# Fitting a helical minibinder to a DUF86 protein surface

A surface built from helices presents a mixed chemical problem. On the DUF86 domain-containing protein from Gammaproteobacteria considered here, leucines, alanines and phenylalanines lie among polar and charged residues. A partner must match their contours while compensating for the water it strips from polar groups.

Target sequence: MLTLNLTRAVQLCVDTGAHLVTATLFPPPDTMGQTFDILMEAGIIHADLAGRMKKAVGFRNLAIHNGDAINWSIVYAIAQHHLTDFEDFAKAVVALL

Starting binder sequence: MKRADKRELRRRLKRFLRAILEVIREREKNGGHGVDRPLIKSLERFLRELEALEEEEEEEDEE

This is the structural model for those sequences.
Amino acid sequence: MLTLNLTRAVQLCVDTGAHLVTATLFPPPDTMGQTFDILMEAGIIHADLAGRMKKAVGFRNLAIHNGDAINWSIVYAIAQHHLTDFEDFAKAVVALL
Amino acid sequence: MKRADKRELRRRLKRFLRAILEVIREREKNGGHGVDRPLIKSLERFLRELEALEEEEEEEDEE
Repeated sequence: MLTLNLTRAVQLCVDTGAHLVTATLFPPPDTMGQTFDILMEAGIIHADLAGRMKKAVGFRNLAIHNGDAINWSIVYAIAQHHLTDFEDFAKAVVALL
Repeated sequence: MKRADKRELRRRLKRFLRAILEVIREREKNGGHGVDRPLIKSLERFLRELEALEEEEEEEDEE
């Protein structure tokens, strides 16, 4: 079940960022990754975090792109290396509240 | 940010935080060794902070 929980977590992260973009004056993003570019441009997150979040979204998209064939090595890499990136994003958002 | 934007942002952030906690708990079942404890505590603290902010906002809405 790690795969389902992780893909949902990434989607919810993007959903959070997308709402935050609507509170800026920037136009809406065309892709999930652009969400974080906009947040960087708005000064909400640092460039290094934006890059790390874009990588996490890219990995999530690769993990689910094949439909029934989930790439377990990508799921494992996200779980091993990107969970603190999600914490850093949450911290940046909490600071705005 | 507008009040309604902050309310919606809090709602979405809480859902995200809960989802991350599920991932961490599942990883711990599969061979964890407690290195995730500080991360769990940090995420749980964020959830408590968001709940406190929601209570404050509800009190302000009495008018």

The binder has 63 residues and meets the target with two helices joined by a loop. Each variant mutates the parent, meaning the best binder design so far. All structures and binding effects are computed predictions rather than measurements, and they may be mistaken.

## 1. p.Arg12His and p.Leu17Lys

In the binder's first helix, Arg12 lies against target Thr16 and His19 and hydrogen-bonds to the backbone of target Asp15. Binder Leu17 only grazes target Ala90.

The predicted classification is strongly affinity-reducing, and the parent stays. No reliable bound arrangement emerges, so contacts cannot explain the result. Losing arginine's reach or charging a nonpolar position could each be responsible.

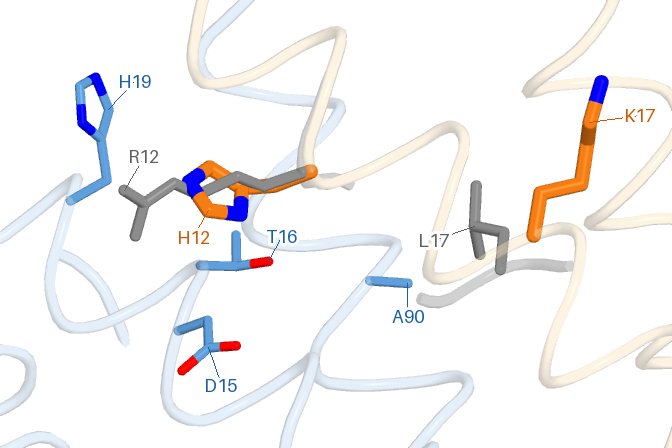
The p.Arg12His and p.Leu17Lys sites, with old side chains gray, new ones orange, and target Asp15, Thr16, His19 and Ala90 blue. Throughout, dashed lines are the polar contacts of just the one model drawn; the discussion ignores those that don't recur across predictions.

## 2. p.Phe46Tyr

Phe46, in the binder's second helix, rests on target Ala90, Lys91 and Val94.

Adding a hydroxyl to this ring should leave binding about the same, and the parent is kept. Tyrosine retains target Lys91 and Val94 but loses Ala90, suggesting that the ring has some latitude in how it sits.

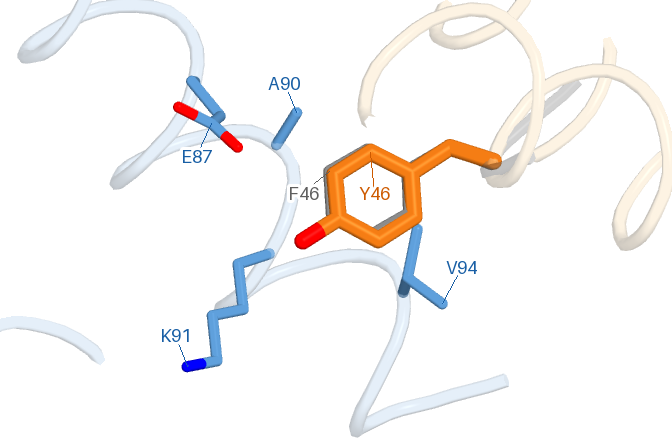
The p.Phe46Tyr site with target Glu87, Ala90, Lys91 and Val94.

## 3. p.Arg12Phe

Binder Arg12, which spans target Asp15, Thr16 and His19, now changes alone.

Against the target, the phenylalanine form is predicted to perform worse than the parent and is set aside. The ring contacts the same residues but cannot hydrogen-bond to the target Asp15 backbone, and binder Glu26 loses its bond to target Leu2. Arginine probably contributes through its polar tip as well as its aliphatic stem.

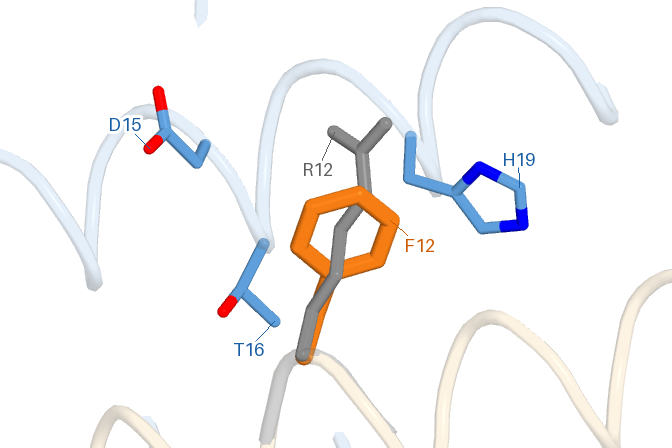
The p.Arg12Phe site with target Asp15, Thr16 and His19.

## 4. p.Phe16Leu and p.Arg27Thr

Midway along the first helix, binder Phe16 covers target Ala9, Leu12, Cys13 and Phe86. Farther on, binder Arg27 hydrogen-bonds to the target Ala79 backbone.

The pair is likely neutral for binding and is not adopted. Leucine loses target Phe86 and threonine forfeits the hydrogen bond, but binder Ile20 and Val23 gain contact with target Leu83 and Ala79, respectively. This repacking may offset the losses.

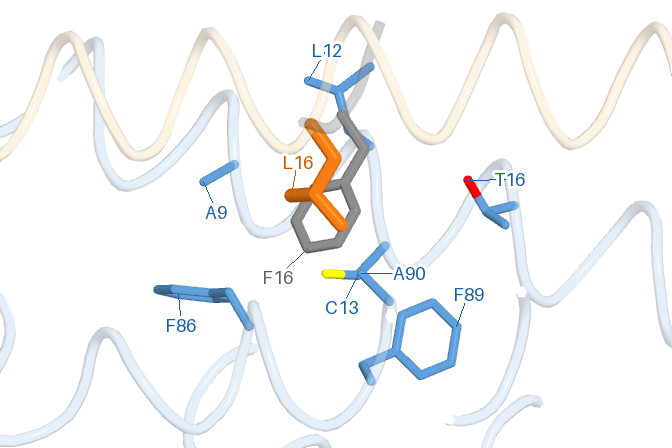
The p.Phe16Leu site amid target residues including Ala9, Leu12, Cys13 and Phe86.

## 5. p.Lys6Ser and p.Val23Trp

Both positions are in the first helix. Binder Lys6 touches target Leu97, while binder Val23 nestles among target Leu2, Asn5, Leu6 and Leu83.

The computed classification is strongly affinity-reducing, so the parent stands. The binder cannot be placed with confidence. An indole may be too large for the space valine occupies, although the serine's effect cannot be separated out.

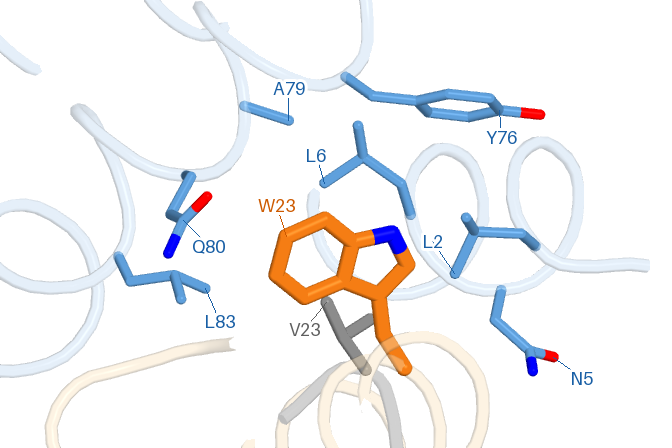
The p.Val23Trp site amid target residues including Leu2, Asn5, Leu6 and Leu83.

## 6. p.Glu26Asp

Late in the first helix, binder Glu26 hydrogen-bonds to target Asn5 and to the backbone of target Met1 and Leu2.

Shortening this side chain should make little difference to binding, and the parent remains. Aspartate keeps the bond to target Asn5 and still touches Leu2. The lost backbone bonds may be worth little because water competes well at a chain terminus.

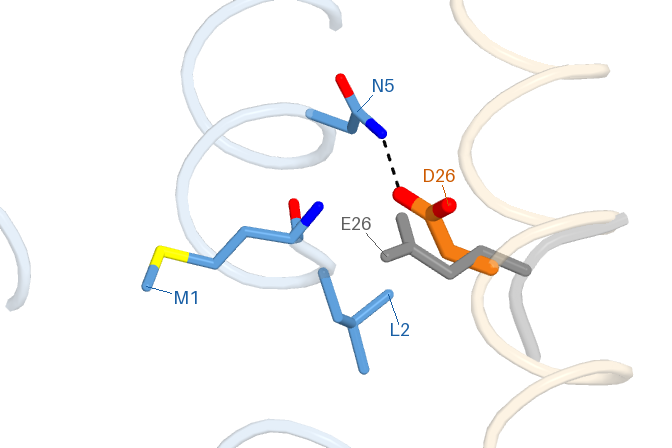
The p.Glu26Asp site with target Met1, Leu2 and Asn5.

## 7. p.Asp5Phe and p.Leu43Phe

Early in the first helix, binder Asp5 bonds through its backbone to target His19. In the second, binder Leu43 leans on target Glu87.

This form is predicted to perform better than the parent, and both mutations are carried forward. Binder Phe5 preserves the backbone bond and spreads over target His19, Leu20 and Ala23, while binder Phe43 reaches target Phe86 as well as Glu87. Greater nonpolar burial is the likely reason, though neither ring can be credited alone.

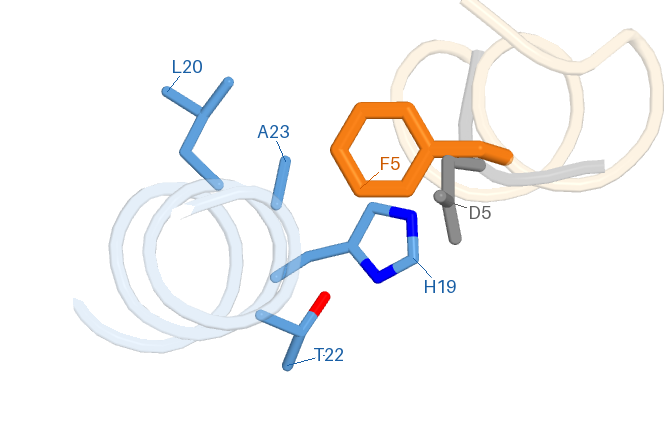
The p.Asp5Phe site with target His19, Leu20, Thr22 and Ala23.

## 8. p.Leu39Asp

In the new parent, Leu39 of the second helix contacts target Leu83 and Glu87.

The mutation is likely detrimental to binding and is dropped. Aspartate gives up that packing, although its backbone bonds to target Glu87. Losing nonpolar contact and bringing carboxylates together probably outweigh the hydrogen bonds gained here and elsewhere.

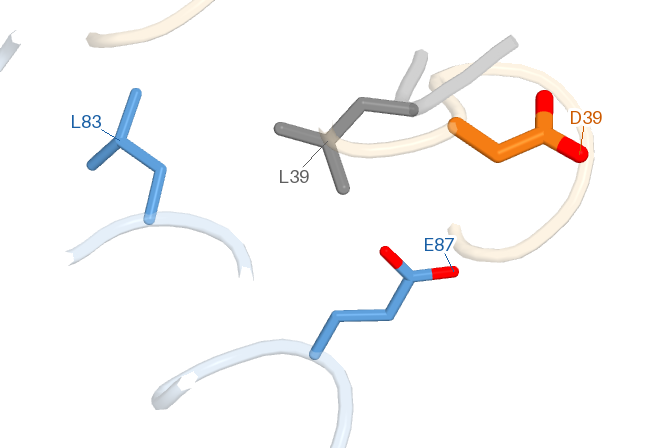
The p.Leu39Asp site with target Leu83 and Glu87.

## 9. p.Glu8Gln

Binder Glu8, in the first helix, lies alongside target His19.

The mutant is classed as affinity-neutral in the prediction, leaving the parent in place. Glutamine makes the same contact, which suggests that the negative charge is dispensable.

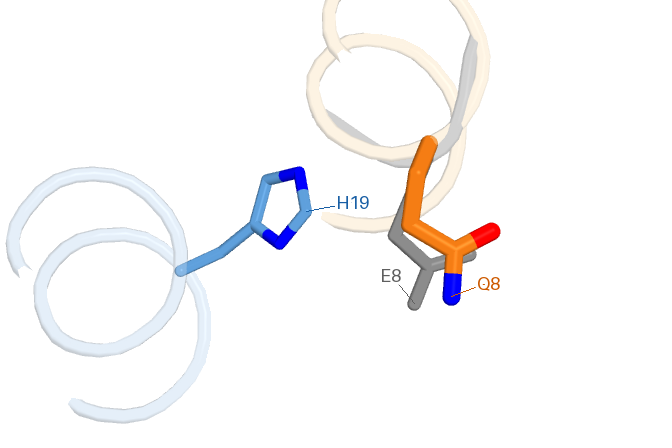
The p.Glu8Gln site with target His19.

## 10. p.Glu22Lys and p.Phe43Thr

Binder Glu22, in the first helix, just brushes target Asn5, whereas binder Phe43 sits against target Phe86 and Glu87.

Together these mutations should make binding much weaker, and neither is kept. Lysine remains peripheral, while threonine loses target Phe86 and scarcely reaches Glu87. Neighbouring contacts also loosen. Removal of the ring is the likelier cause, but the charge reversal may contribute.

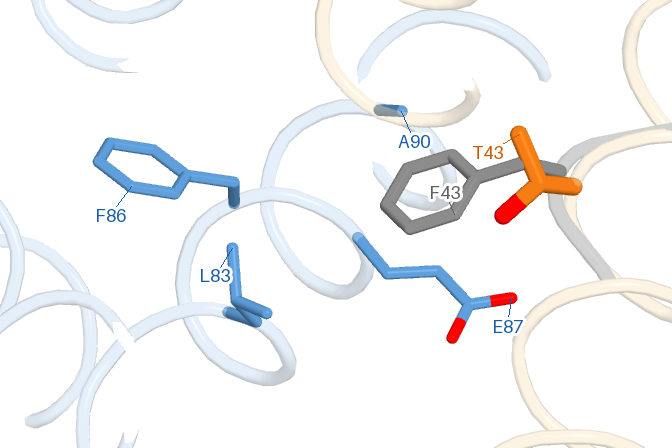
The p.Phe43Thr site with target Leu83, Phe86, Glu87 and Ala90.

## 11. p.Phe16Leu and p.Ile20Val

Binder Phe16 contacts target Ala9, Leu12, Cys13 and Phe86. A turn away, binder Ile20 meets target Ala9, Leu83 and Phe86.

The doubly trimmed form is expected to perform worse than the parent, which is retained. Leucine trades target Phe86 for Phe89, and valine keeps only Phe86. Since p.Phe16Leu is tolerated in variant 4, albeit in another background, the cost may come from valine or from shrinking both neighbours together.

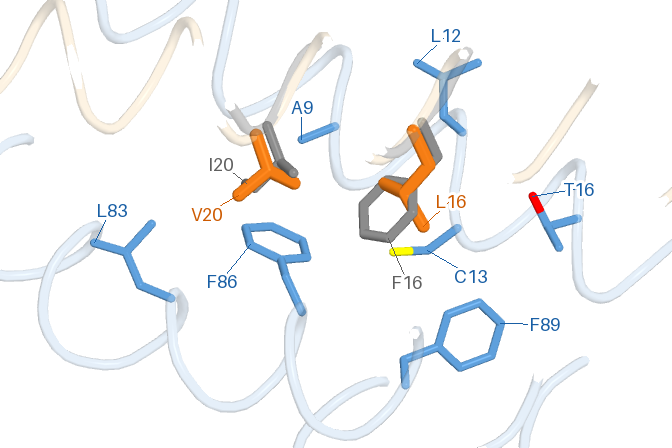
The p.Phe16Leu and p.Ile20Val sites amid target residues including Ala9, Leu83, Phe86 and Phe89.

## 12. p.Met1Tyr and p.Arg10Phe

The binder's terminal Met1 touches target Leu96, and its first-helix Arg10 touches target Leu97.

The pair is likely highly detrimental to binding and is discarded. With no dependable model of the complex, the cause remains unresolved. A nearby target leucine is evidently no guarantee that an aromatic replacement will suit.

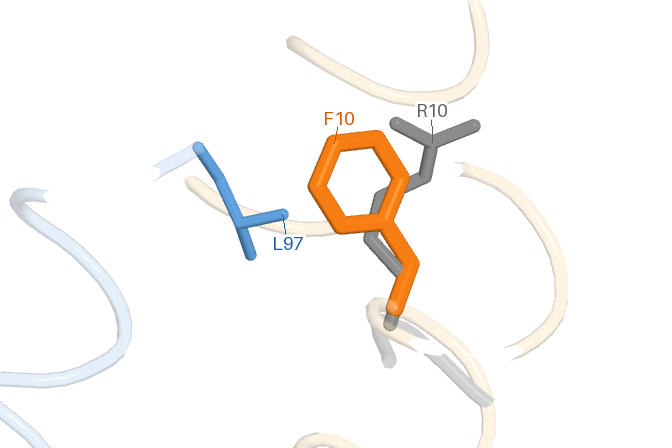
The p.Arg10Phe site beside target Leu97, with the variant superimposed on the parent's pose.

## 13. p.Arg27Leu

Binder Arg27, toward the end of the first helix, donates a hydrogen bond to the target Ala79 backbone.

The predicted classification is affinity-enhancing, and this variant becomes the parent. Leucine settles among target Leu2, Tyr76, Ala79 and Gln80. In the binder's loop, the Gly34 backbone now bonds to target Gln80, and Val35 meets target Leu83. Filling this patch appears more valuable than arginine's bond; the shorter threonine of variant 4 only skims it.

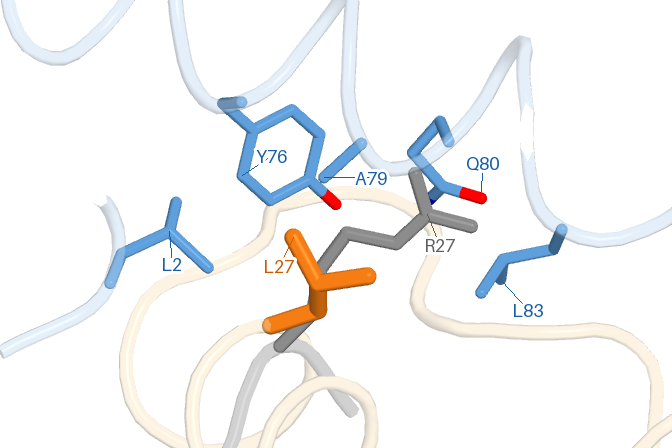
The p.Arg27Leu site with target Leu2, Tyr76, Ala79, Gln80 and Leu83.

## 14. p.Leu17Trp and p.Leu39Arg

Binder Leu17 has only marginal contact with target Ala90, while binder Leu39 lies on target Leu83 and Glu87.

Introducing both mutations should weaken binding greatly, so the parent holds. Yet tryptophan reaches target Phe86, Glu87 and Ala90, and arginine forms a hydrogen bond with target Thr84 and a salt bridge with Glu87. Meanwhile the binder's loop loses its hold on target Gln80 and Leu83. The larger residues may disturb the overall fit despite their attractive local contacts.

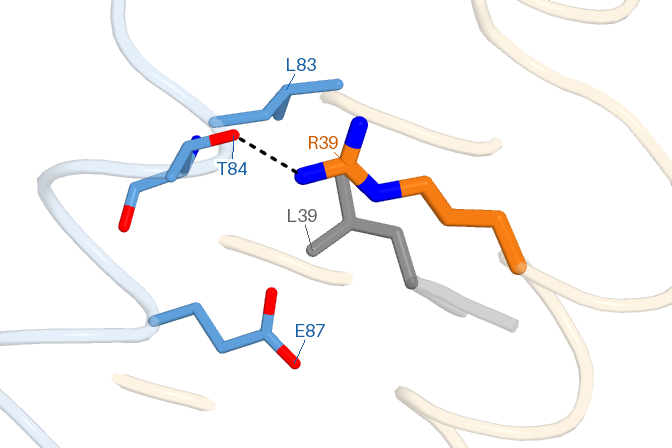
The p.Leu39Arg site with target Leu83, Thr84 and Glu87.

## 15. p.Asp36Leu and p.Phe46Tyr

Asp36, in the binder's loop, has no persistent target contact. Binder Phe46 now covers target Glu87, Ala90, Lys91 and Val94.

This form is modelled as performing worse than the parent and is not retained. Leucine finds no stable partner, tyrosine keeps only target Lys91 and Val94, and the loop's bond to target Gln80 disappears. Tyrosine alone is neutral in the earlier parent, so altered loop geometry is a plausible, unproven cause.

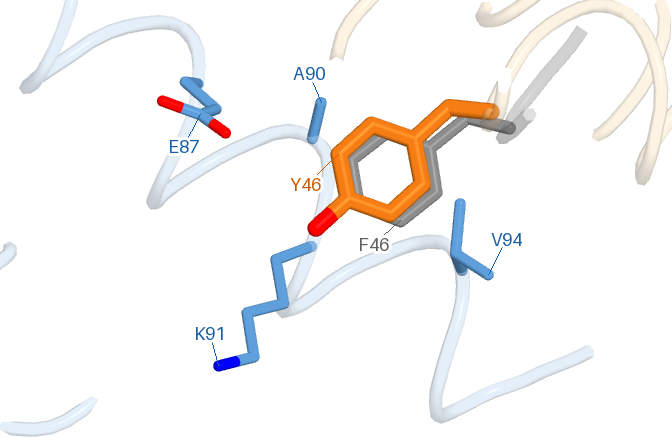
The p.Phe46Tyr site with target Glu87, Ala90, Lys91 and Val94.

## 16. p.Asn30Ile and p.Val35Arg

Binder Asn30, at the end of the first helix, touches target Trp72. In the loop, binder Val35 rests on target Leu83.

The combination is likely detrimental to binding and is left out. Isoleucine maintains contact with target Trp72, but arginine abandons Leu83 and hardly engages Gln80. Binder Leu27 also loses target Tyr76 and Gln80, suggesting that this end of the interface loosens as a unit.

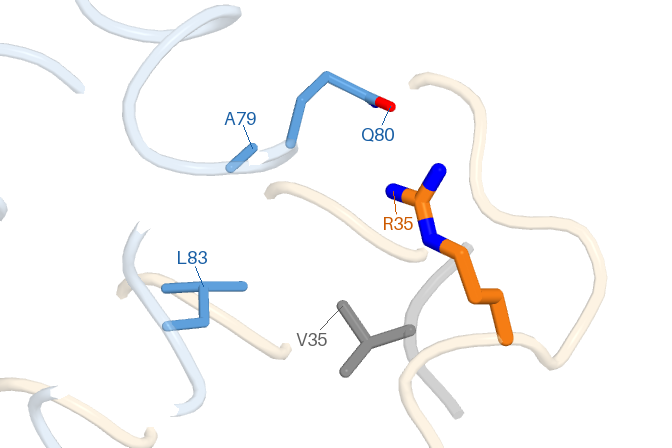
The p.Val35Arg site with target Ala79, Gln80 and Leu83.

## The resulting design

The best design is variant 13, carrying p.Asp5Phe, p.Arg27Leu and p.Leu43Phe. It is predicted to bind far better than the starting design, and its interface is modelled with confidence.

Final binder sequence: MKRAFKRELRRRLKRFLRAILEVIRELEKNGGHGVDRPLIKSFERFLRELEALEEEEEEEDEE

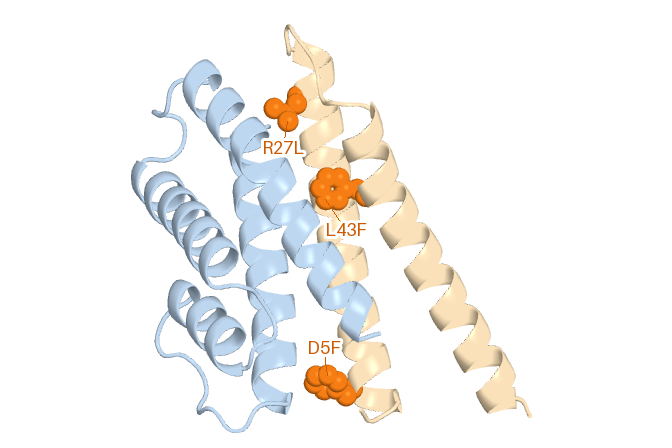
The whole final complex, with the target pale blue, the binder pale orange, and side chains that differ from the start as orange spheres.

## What this target asks of a binder

The predictions favor a long, closely fitted nonpolar face. At its centre, binder Phe16, Ile20 and Phe43 converge on target Phe86. At one end, binder Phe5 covers target His19, Leu20 and Ala23; at the other, binder Leu27 fills the patch around target Tyr76 and Ala79. Modest aliphatic side chains at binder positions 35 and 39 suit target Leu83. Binder Leu9 and Leu13 also line the interface, though neither is varied.

Among the binder's polar residues, arginine is favored at position 12, where it both packs and bonds to the target backbone. Positions 8 and 26 accept conservative changes, as does aromatic position 46 in the starting background.

The predictions argue against aspartate at binder position 39 and phenylalanine at 12. Paired mutations add more tentative warnings against shrinking position 43, trimming 16 and 20 together, placing bulk at 23, placing bulk or charge at 17 and 39, adding aromatics at 1 and 10, and disturbing the loop. Additional contacts appear useful only when the rest of the binder stays well seated.